# Fitting a minibinder to ribosomal protein uS15

How does a small protein grip a surface that is both oily and positively charged? This site on uS15, a protein of the bacterial small ribosomal subunit, poses that problem: leucine, valine and tyrosine lie among arginines and lysines, so a binder must cover nonpolar surface without stranding charges.

The target sequence: MVMTAAQKSQVIEEHKKHEGDTGSPEVQVALLTARIEYLTGHFKTHTKDYHSRTGLLKLVGQRRKLLNYLKKVDVQRYRDLIAKLGIRK

The starting design, an 89-residue minibinder: HLSKEERKRLKDALDEILKGIFKIALKAADADGDGVFERATALFVKYVAVDGGEPDQADVDEGRKDLDELIKAFEEHLEEEAAAEALNQ

Predicted complex (target, then binder):
Amino acid sequence: MVMTAAQKSQVIEEHKKHEGDTGSPEVQVALLTARIEYLTGHFKTHTKDYHSRTGLLKLVGQRRKLLNYLKKVDVQRYRDLIAKLGIRK
Amino acid sequence: HLSKEERKRLKDALDEILKGIFKIALKAADADGDGVFERATALFVKYVAVDGGEPDQADVDEGRKDLDELIKAFEEHLEEEAAAEALNQ
């Protein structure tokens, strides 16, 4: 995982619901999505790193739980987030 | 007592099985296939462990069978979603 502090701050800034927001479902999903995208690119050049692929599936599972939660409590926030991130079309 | 050539062939076959399982896991995550995603993830973990040892032909045969069943389960999930969508008109 090579996401830098600057990269994390950029993701938080783009998805925060208010100043100081570092824990909302939107921020957490966005951070997981960035990590998933990085690991997906990693596997294009490291095709036999199966332990890292297990980790990727764990991240995907965590993101699915947060997205399902968000959809349950606020469908419009869910729809806005998946459109913004280009996931779960 | 397997030769080096036979071990490589079996590992290569298992690699292809792992790629197939991983692909289904990602597709199921995108298709709201929670049950299929969980099953695919469990199978991936199982066959990563098998790959880390010295797999034999029986391991590869079982892996191929498990992958075929997973594909069928995913196809059934997609058919169920399509049928449910048609009923919501």

Every structure and every effect on binding described here is predicted by computation, not measured. The binder presents two helices and the loop between them to a mostly helical site. Each variant mutates the binder and is compared with the baseline, the best design up to that point.

## Helix 1 and the middle of the site

What happens if we change phenylalanine 22 to histidine and threonine 41 to serine? The variant outperforms the start in silico and becomes the baseline. In helix 1, Phe22 rests against the target's Arg53, Leu56 and Leu57. His22 gives up Leu56 but hydrogen-bonds to Arg53, including its backbone, while Ser41 in helix 2 retreats to the edge of Leu57. A ring that also hydrogen-bonds may suit this partly polar spot, though either mutation could be responsible.

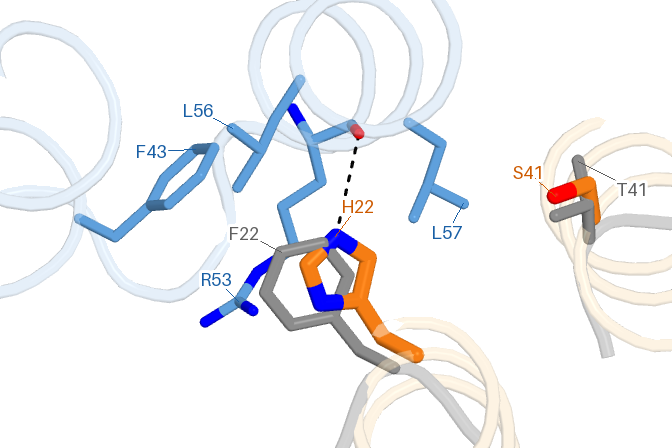
Phenylalanine 22 to histidine and threonine 41 to serine near target Arg53, Leu56 and Leu57, with old side chains gray, new ones orange and target residues blue. Each close-up shows one of several predicted models, with close polar atoms joined by dashes; the text goes by what most predictions agree on, which may be fewer bonds.

Can the binder take leucine 26 to isoleucine, alanine 28 to proline, aspartate 32 to serine and valine 48 to alanine together? The set is predicted to be severely damaging, and no reliable binding arrangement emerges. In the baseline, Leu26 covers target Leu56 and Leu57, Asp32 pairs with target Lys71 and Arg88, and Val48 meets target Tyr50. Ala28 makes no lasting contact, but proline there could disrupt helix 1.

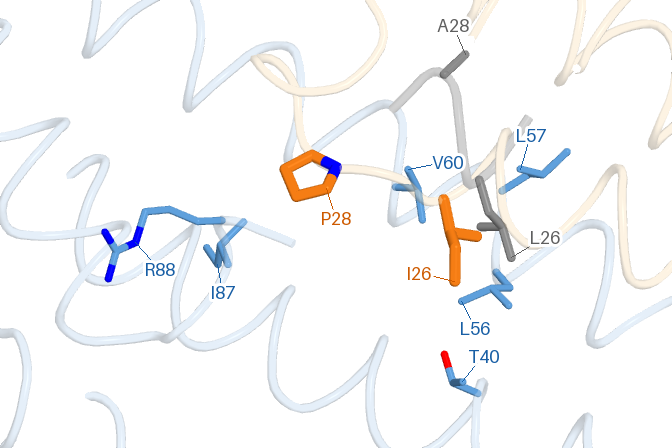
Leucine 26 to isoleucine and alanine 28 to proline, with target Leu56, Leu57, Val60 and Arg88.

What about leucine 18 to valine, leucine 26 to valine, alanine 29 to glutamate and aspartate 30 to tryptophan, all in helix 1? This variant underperforms badly in silico, with no dependable placement on the target. Valines may fall short where the leucines reach target Tyr50, Leu56 and Leu57. The larger residues might also crowd the spot where Ala29 meets target Arg64 and Asp30 grazes Arg88.

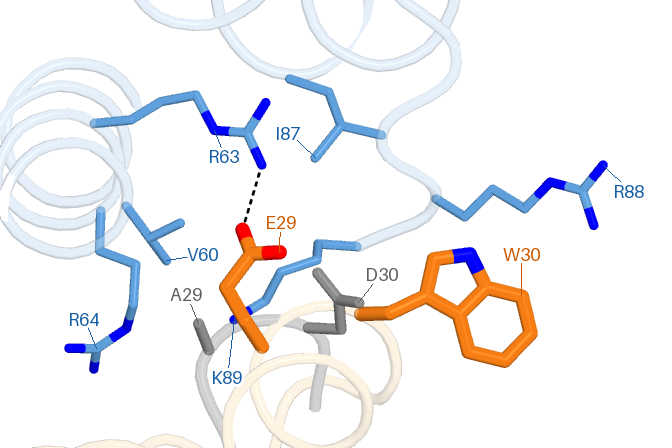
Alanine 29 to glutamate and aspartate 30 to tryptophan, with target Arg63, Arg64 and Arg88.

What does a charge reversal, lysine 19 to glutamate, do? It is predicted to be advantageous and joins the baseline. Lys19 in helix 1 has no steady partner, whereas Glu19 forms a salt bridge with target Arg53. The binder's Ala29 also gains a backbone hydrogen bond to target Arg64, while Leu26 loses Leu56. Removing a positive charge beside an arginine and supplying a negative one plausibly explains the gain.

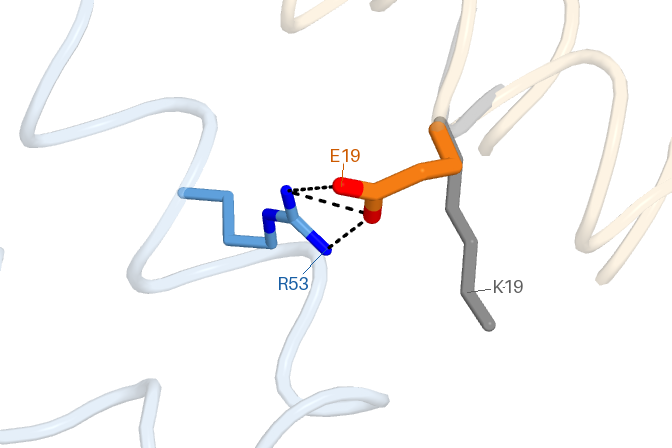
Lysine 19 to glutamate beside target Arg53.

## Helix 2 and its neighbours

How do aspartate 30 to serine and phenylalanine 37 to tyrosine fare? They are predicted to be strongly damaging. Phe37 in helix 2 lies across target Leu57, Val60, Gly61 and Arg64. Tyr37 hydrogen-bonds to the Leu57 backbone but stays nestled against Gly61 alone, and the binder's Asp34 loses its hydrogen bond to target Asn68. Position 30 remains peripheral, so the lost nonpolar contact is the likelier cause.

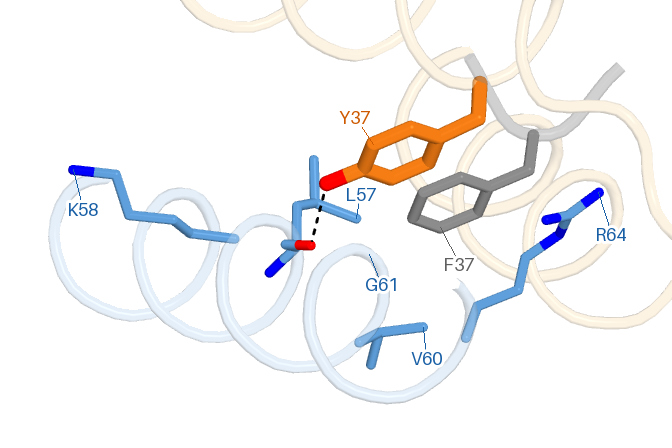
Phenylalanine 37 to tyrosine, with target Leu57, Val60, Gly61 and Arg64.

Suppose we combine alanine 29 to tryptophan, aspartate 32 to glutamine, phenylalanine 44 to histidine and valine 45 to asparagine? The variant falls far below the baseline in silico, and its position on the target is uncertain. It adds bulk beside target Arg64 and removes the charge that pairs with Arg88. It also makes helix 2 more polar where Phe44 spans target Tyr50, Arg53, Thr54 and Leu57 and Val45 brushes Thr54. Any of these could matter.

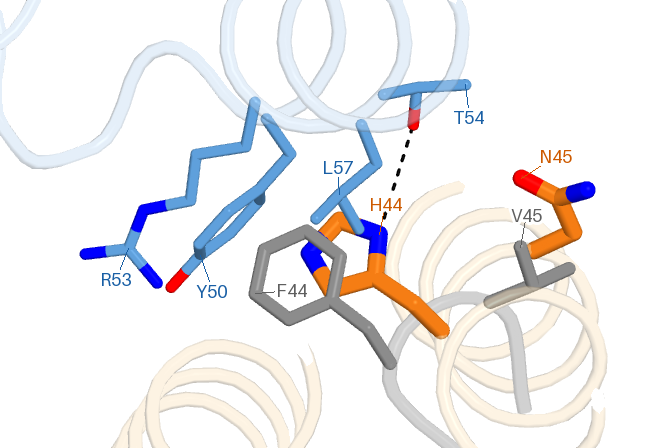
Phenylalanine 44 to histidine and valine 45 to asparagine, with target Tyr50, Arg53, Thr54 and Leu57.

Across on helix 1, what follows from leucine 18 to tyrosine and histidine 22 to glutamate? The pair underperforms by a wide margin in silico. Tyr18 meets target Tyr50, as leucine does. Glu22 forms a salt bridge with target Arg53 but surrenders histidine's backbone hydrogen bond and its fit against Phe43 and Leu57. The binder's Glu19 loses its own bridge and Phe37 leaves Leu57, suggesting that the new acid merely takes over Arg53 at the expense of packing.

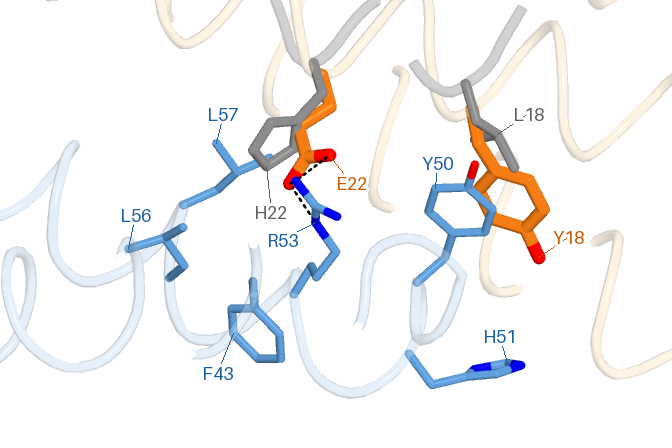
Leucine 18 to tyrosine and histidine 22 to glutamate, with target Phe43, Tyr50, Arg53 and Leu57.

Does glycine 52 to aspartate, in helix 2, make a difference? It is predicted to be damaging. Gly52 has no regular target contact, and Asp52 only skims target His51. The contacts do not explain the loss, although the backbone here may need glycine's flexibility.

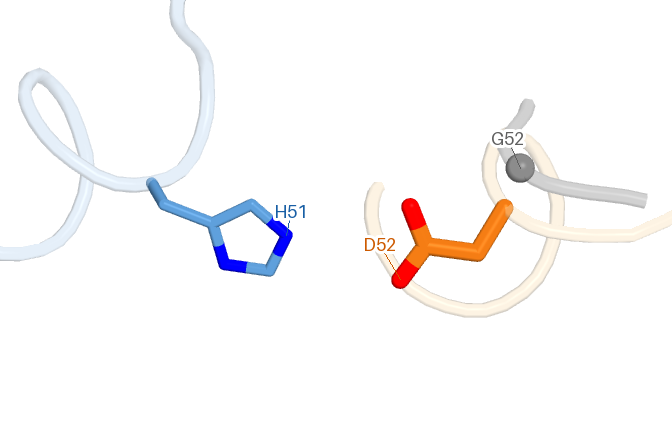
Glycine 52 to aspartate near target His51.

## The loop and the flanks of the site

What comes of aspartate 32 to glutamate with glutamate 81 to lysine? This variant outperforms the baseline in silico and replaces it. In the loop, Asp32 pairs with target Arg88, while the longer Glu32 lies against Arg88 and forms salt bridges with both it and Lys71. The backbone hydrogen bond from Ala29 to target Arg64 disappears. Position 81 in helix 3 has no steady contact either way, so the acid's extra reach is the more plausible contributor.

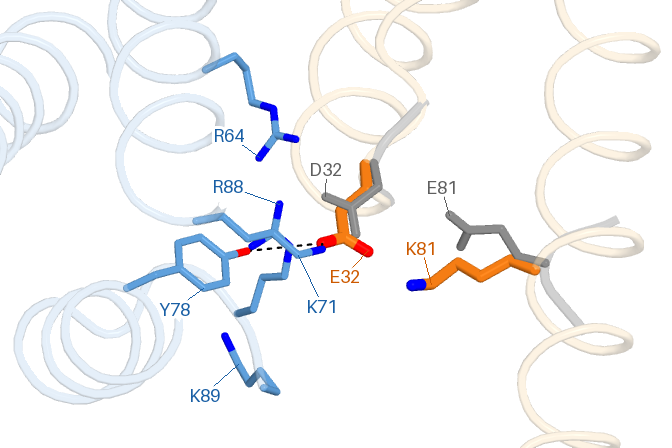
Aspartate 32 to glutamate and glutamate 81 to lysine, with target Lys71, Tyr78 and Arg88.

What if the only mutation is phenylalanine 44 to alanine? The predicted damage is large. The ring covers target Arg53, Thr54 and Leu57, whereas alanine scarcely reaches the latter two. The binder's His22 also loses its hydrogen bonds to Arg53, and new contacts of Asp15 with target Tyr50 and Val48 with target His51 do not compensate. Phe44 seems both to fill space and to steady its neighbours.

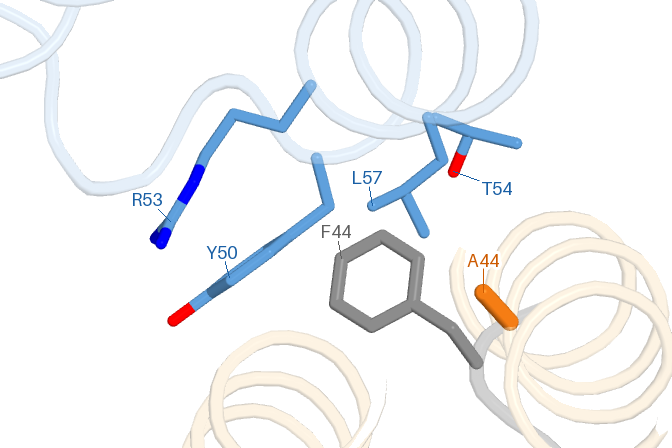
Phenylalanine 44 to alanine, with target Tyr50, Arg53, Thr54 and Leu57.

And lysine 23 to serine, in helix 1? It is predicted to be tolerated, with essentially no change, so the baseline stays. Neither side chain holds a target contact. Elsewhere, the binder's Lys81 comes near the like charge of target Arg88, without evident cost.

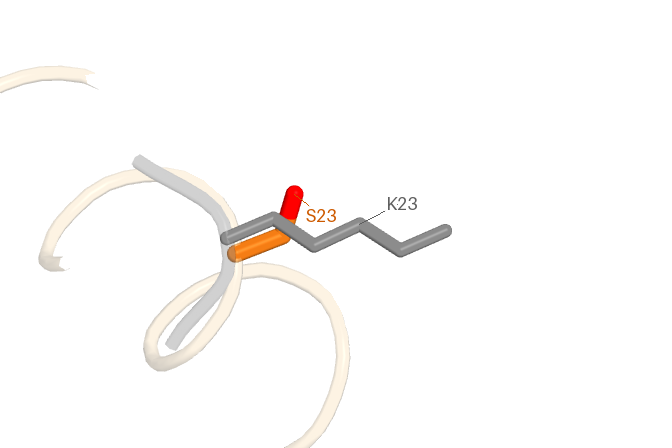
Lysine 23 to serine, with no target residue close enough to be drawn.

What happens when lysine 23 to serine accompanies lysine 4 to proline, glutamate 19 to methionine and aspartate 51 to tyrosine? The combination is predicted to be advantageous, and all four mutations enter the baseline. Pro4 and Ser23 stay clear of the target. Met19 trades the salt bridge for close contact with target Thr47 and Arg53, and Tyr51 in helix 2 settles against target Tyr50, which Asp51 only grazes. Broader packing may explain the gain, but no mutation can claim it alone.

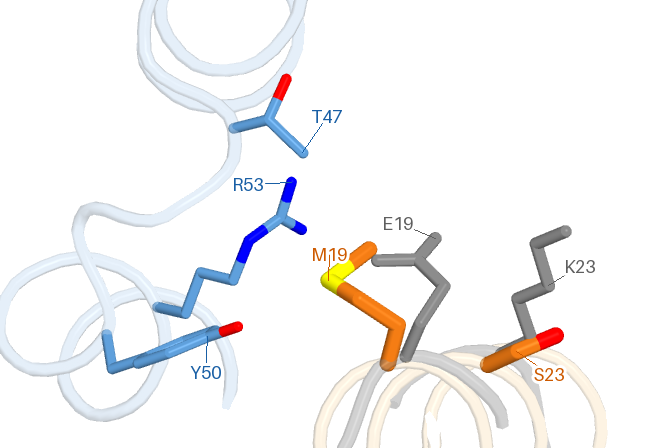
Glutamate 19 to methionine and lysine 23 to serine, with target Thr47, Tyr50 and Arg53.

## Around the target's Leu57 and Tyr50

Can helix 2 accommodate phenylalanine 37 to valine and serine 41 to aspartate? The variant underperforms heavily in silico and yields no trustworthy complex. Valine is probably too short to replace the ring across target Leu57, Val60 and Gly61, and aspartate puts a charge where Ser41 borders the nonpolar Leu57.

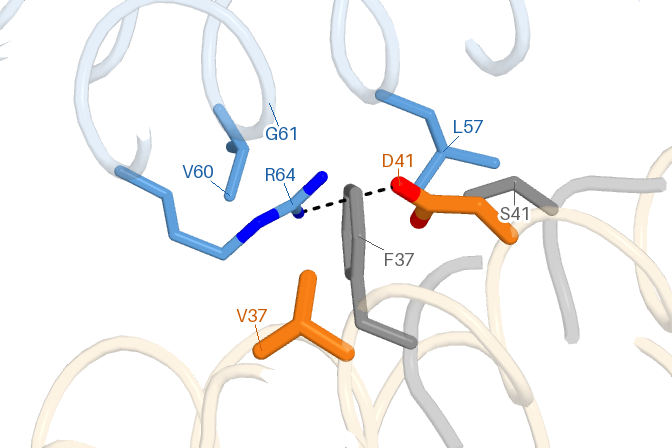
Phenylalanine 37 to valine and serine 41 to aspartate, with target Leu57, Val60 and Gly61.

What of aspartate 15 to phenylalanine, histidine 22 to phenylalanine, glutamate 32 to isoleucine and tyrosine 51 to threonine? Together they are predicted to be damaging. Phe15 touches target Lys48 and Tyr50 but forfeits aspartate's salt bridge and hydrogen bond to them. Phe22 covers more surface without hydrogen-bonding to target Arg53, Ile32 cannot pair with Lys71, and Thr51 still meets Tyr50. The lost polar bonds probably outweigh the gains, which include a bridge from the binder's Glu38 to target Arg64.

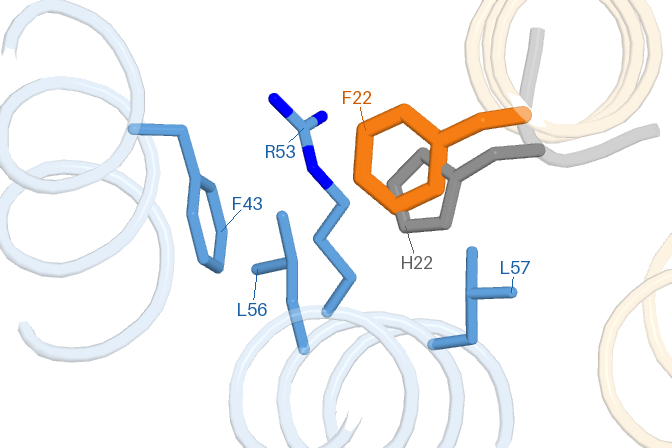
Histidine 22 to phenylalanine, with target Phe43, Arg53, Leu56 and Leu57.

How does the interface respond to leucine 18 to valine, phenylalanine 44 to arginine, valine 45 to alanine and tyrosine 51 to glutamate? In silico, the variant underperforms sharply. Val18, Ala45 and Glu51 have no lasting contacts, and Arg44 keeps only target Thr54, to which it hydrogen-bonds. Target Tyr50 thus loses three partners, and the binder's Asp15 lets go of Lys48. This end of the interface appears to loosen.

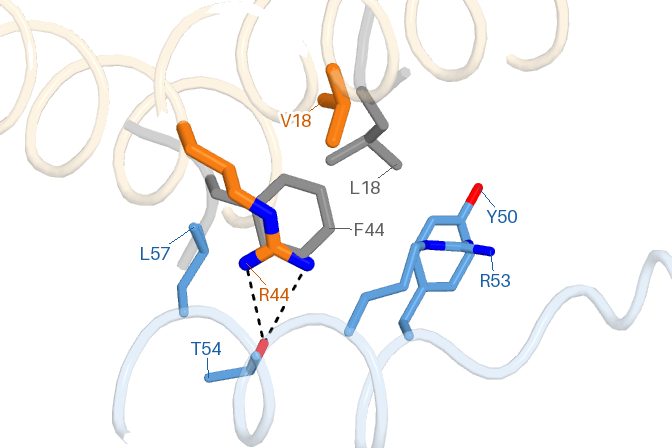
Phenylalanine 44 to arginine and leucine 18 to valine, with target Tyr50, Arg53, Thr54 and Leu57.

What about phenylalanine 44 to tyrosine with valine 48 to alanine? This pair is predicted to be very damaging. Tyr44 retains target Arg53 and Leu57 but loses Tyr50 and Thr54, and Ala48 no longer reaches Tyr50. The bridge between Asp15 and target Lys48 goes too. Uncovering Tyr50 may be the cost, though the two mutations cannot be separated.

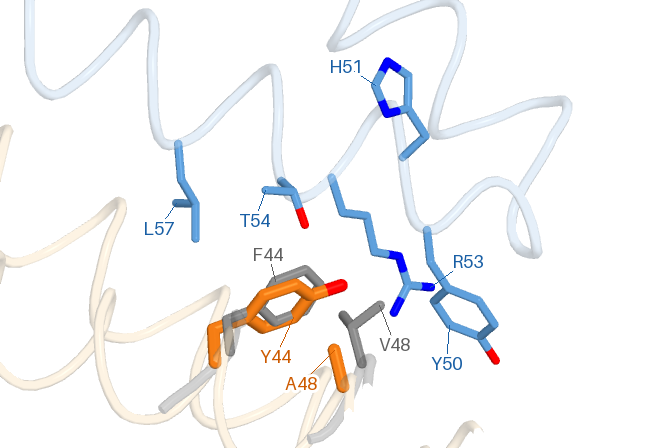
Phenylalanine 44 to tyrosine and valine 48 to alanine, with target Tyr50, Arg53, Thr54 and Leu57.

Where do aspartate 15 to proline and alanine 25 to valine lead? The variant underperforms in silico. Pro15 rests on target Tyr50 but has neither aspartate's hydrogen bond to it nor the bridge to Lys48. Val25 touches target Leu57, as alanine does, while the binder's Leu26 shifts to Val60 and His22 loses its hydrogen bond to the Arg53 backbone. Lost polar bonds and a disturbed helix 1 are both plausible causes.

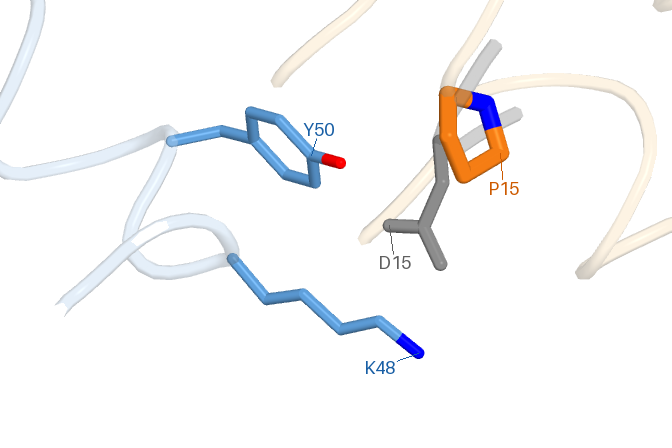
Aspartate 15 to proline, with target Lys48 and Tyr50.

What do alanine 25 to leucine and phenylalanine 37 to leucine bring? They are predicted to be highly damaging, leaving no credible bound structure. Both original residues touch target Leu57. Leucine may crowd position 25 while failing to reproduce the flat ring that position 37 lays over target Val60 and Gly61.

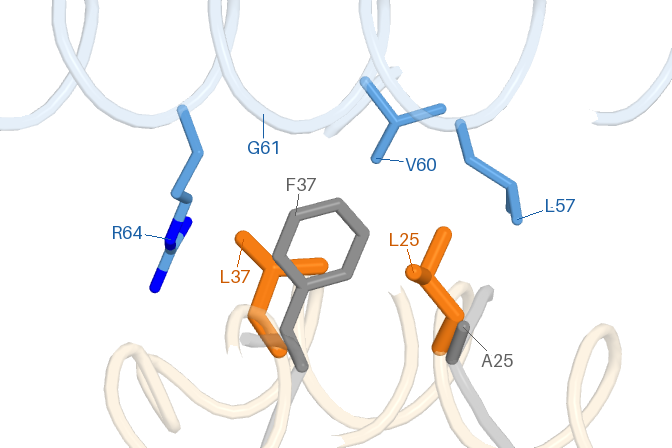
Phenylalanine 37 to leucine and alanine 25 to leucine, with target Leu57, Val60 and Gly61.

## The interface as a whole

The best design is the baseline carrying Pro4, Met19, His22, Ser23, Glu32, Ser41, Tyr51 and Lys81. It far outperforms the start in silico, and its interface is predicted with confidence.

Its sequence: HLSPEERKRLKDALDEILMGIHSIALKAADAEGDGVFERASALFVKYVAVYGGEPDQADVDEGRKDLDELIKAFEEHLEEKAAAEALNQ

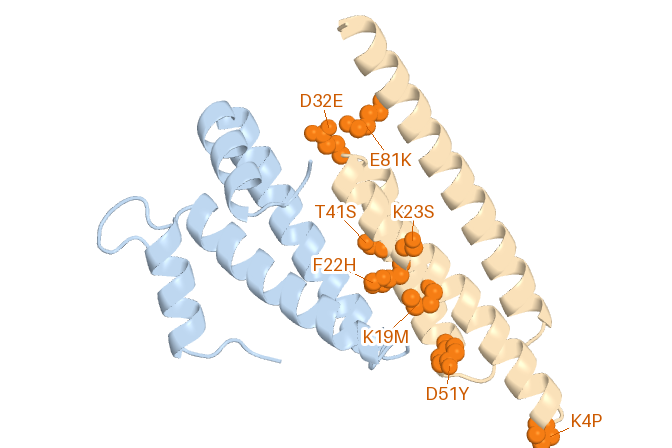
The whole final complex, with the target pale blue, the binder pale orange and side chains that differ from the start as orange spheres.

So what does this target want? The predictions favor a nonpolar centre, with binder Phe37 over target Leu57, Val60 and Gly61, and Phe44 across Tyr50, Arg53, Thr54 and Leu57. Every variant replacing either ring does far worse, although only alanine at 44 is tested alone. Around them, the favored design keeps a small Ala25 and a longer Leu26 against target Leu57, and surrounds target Tyr50 with Leu18, Val48 and Tyr51.

Beside target Arg53, the predictions favor a hydrogen-bonding ring at binder position 22, and glutamate or methionine over lysine at 19. At the rim they favor acids: Asp15 for target Lys48, Glu32 for Lys71 and Asp34 for Arg64. They argue against shrinking or charging the central nonpolar residues, stripping away those rim acids, putting proline in the middle of helix 1, or replacing Gly52 with aspartate.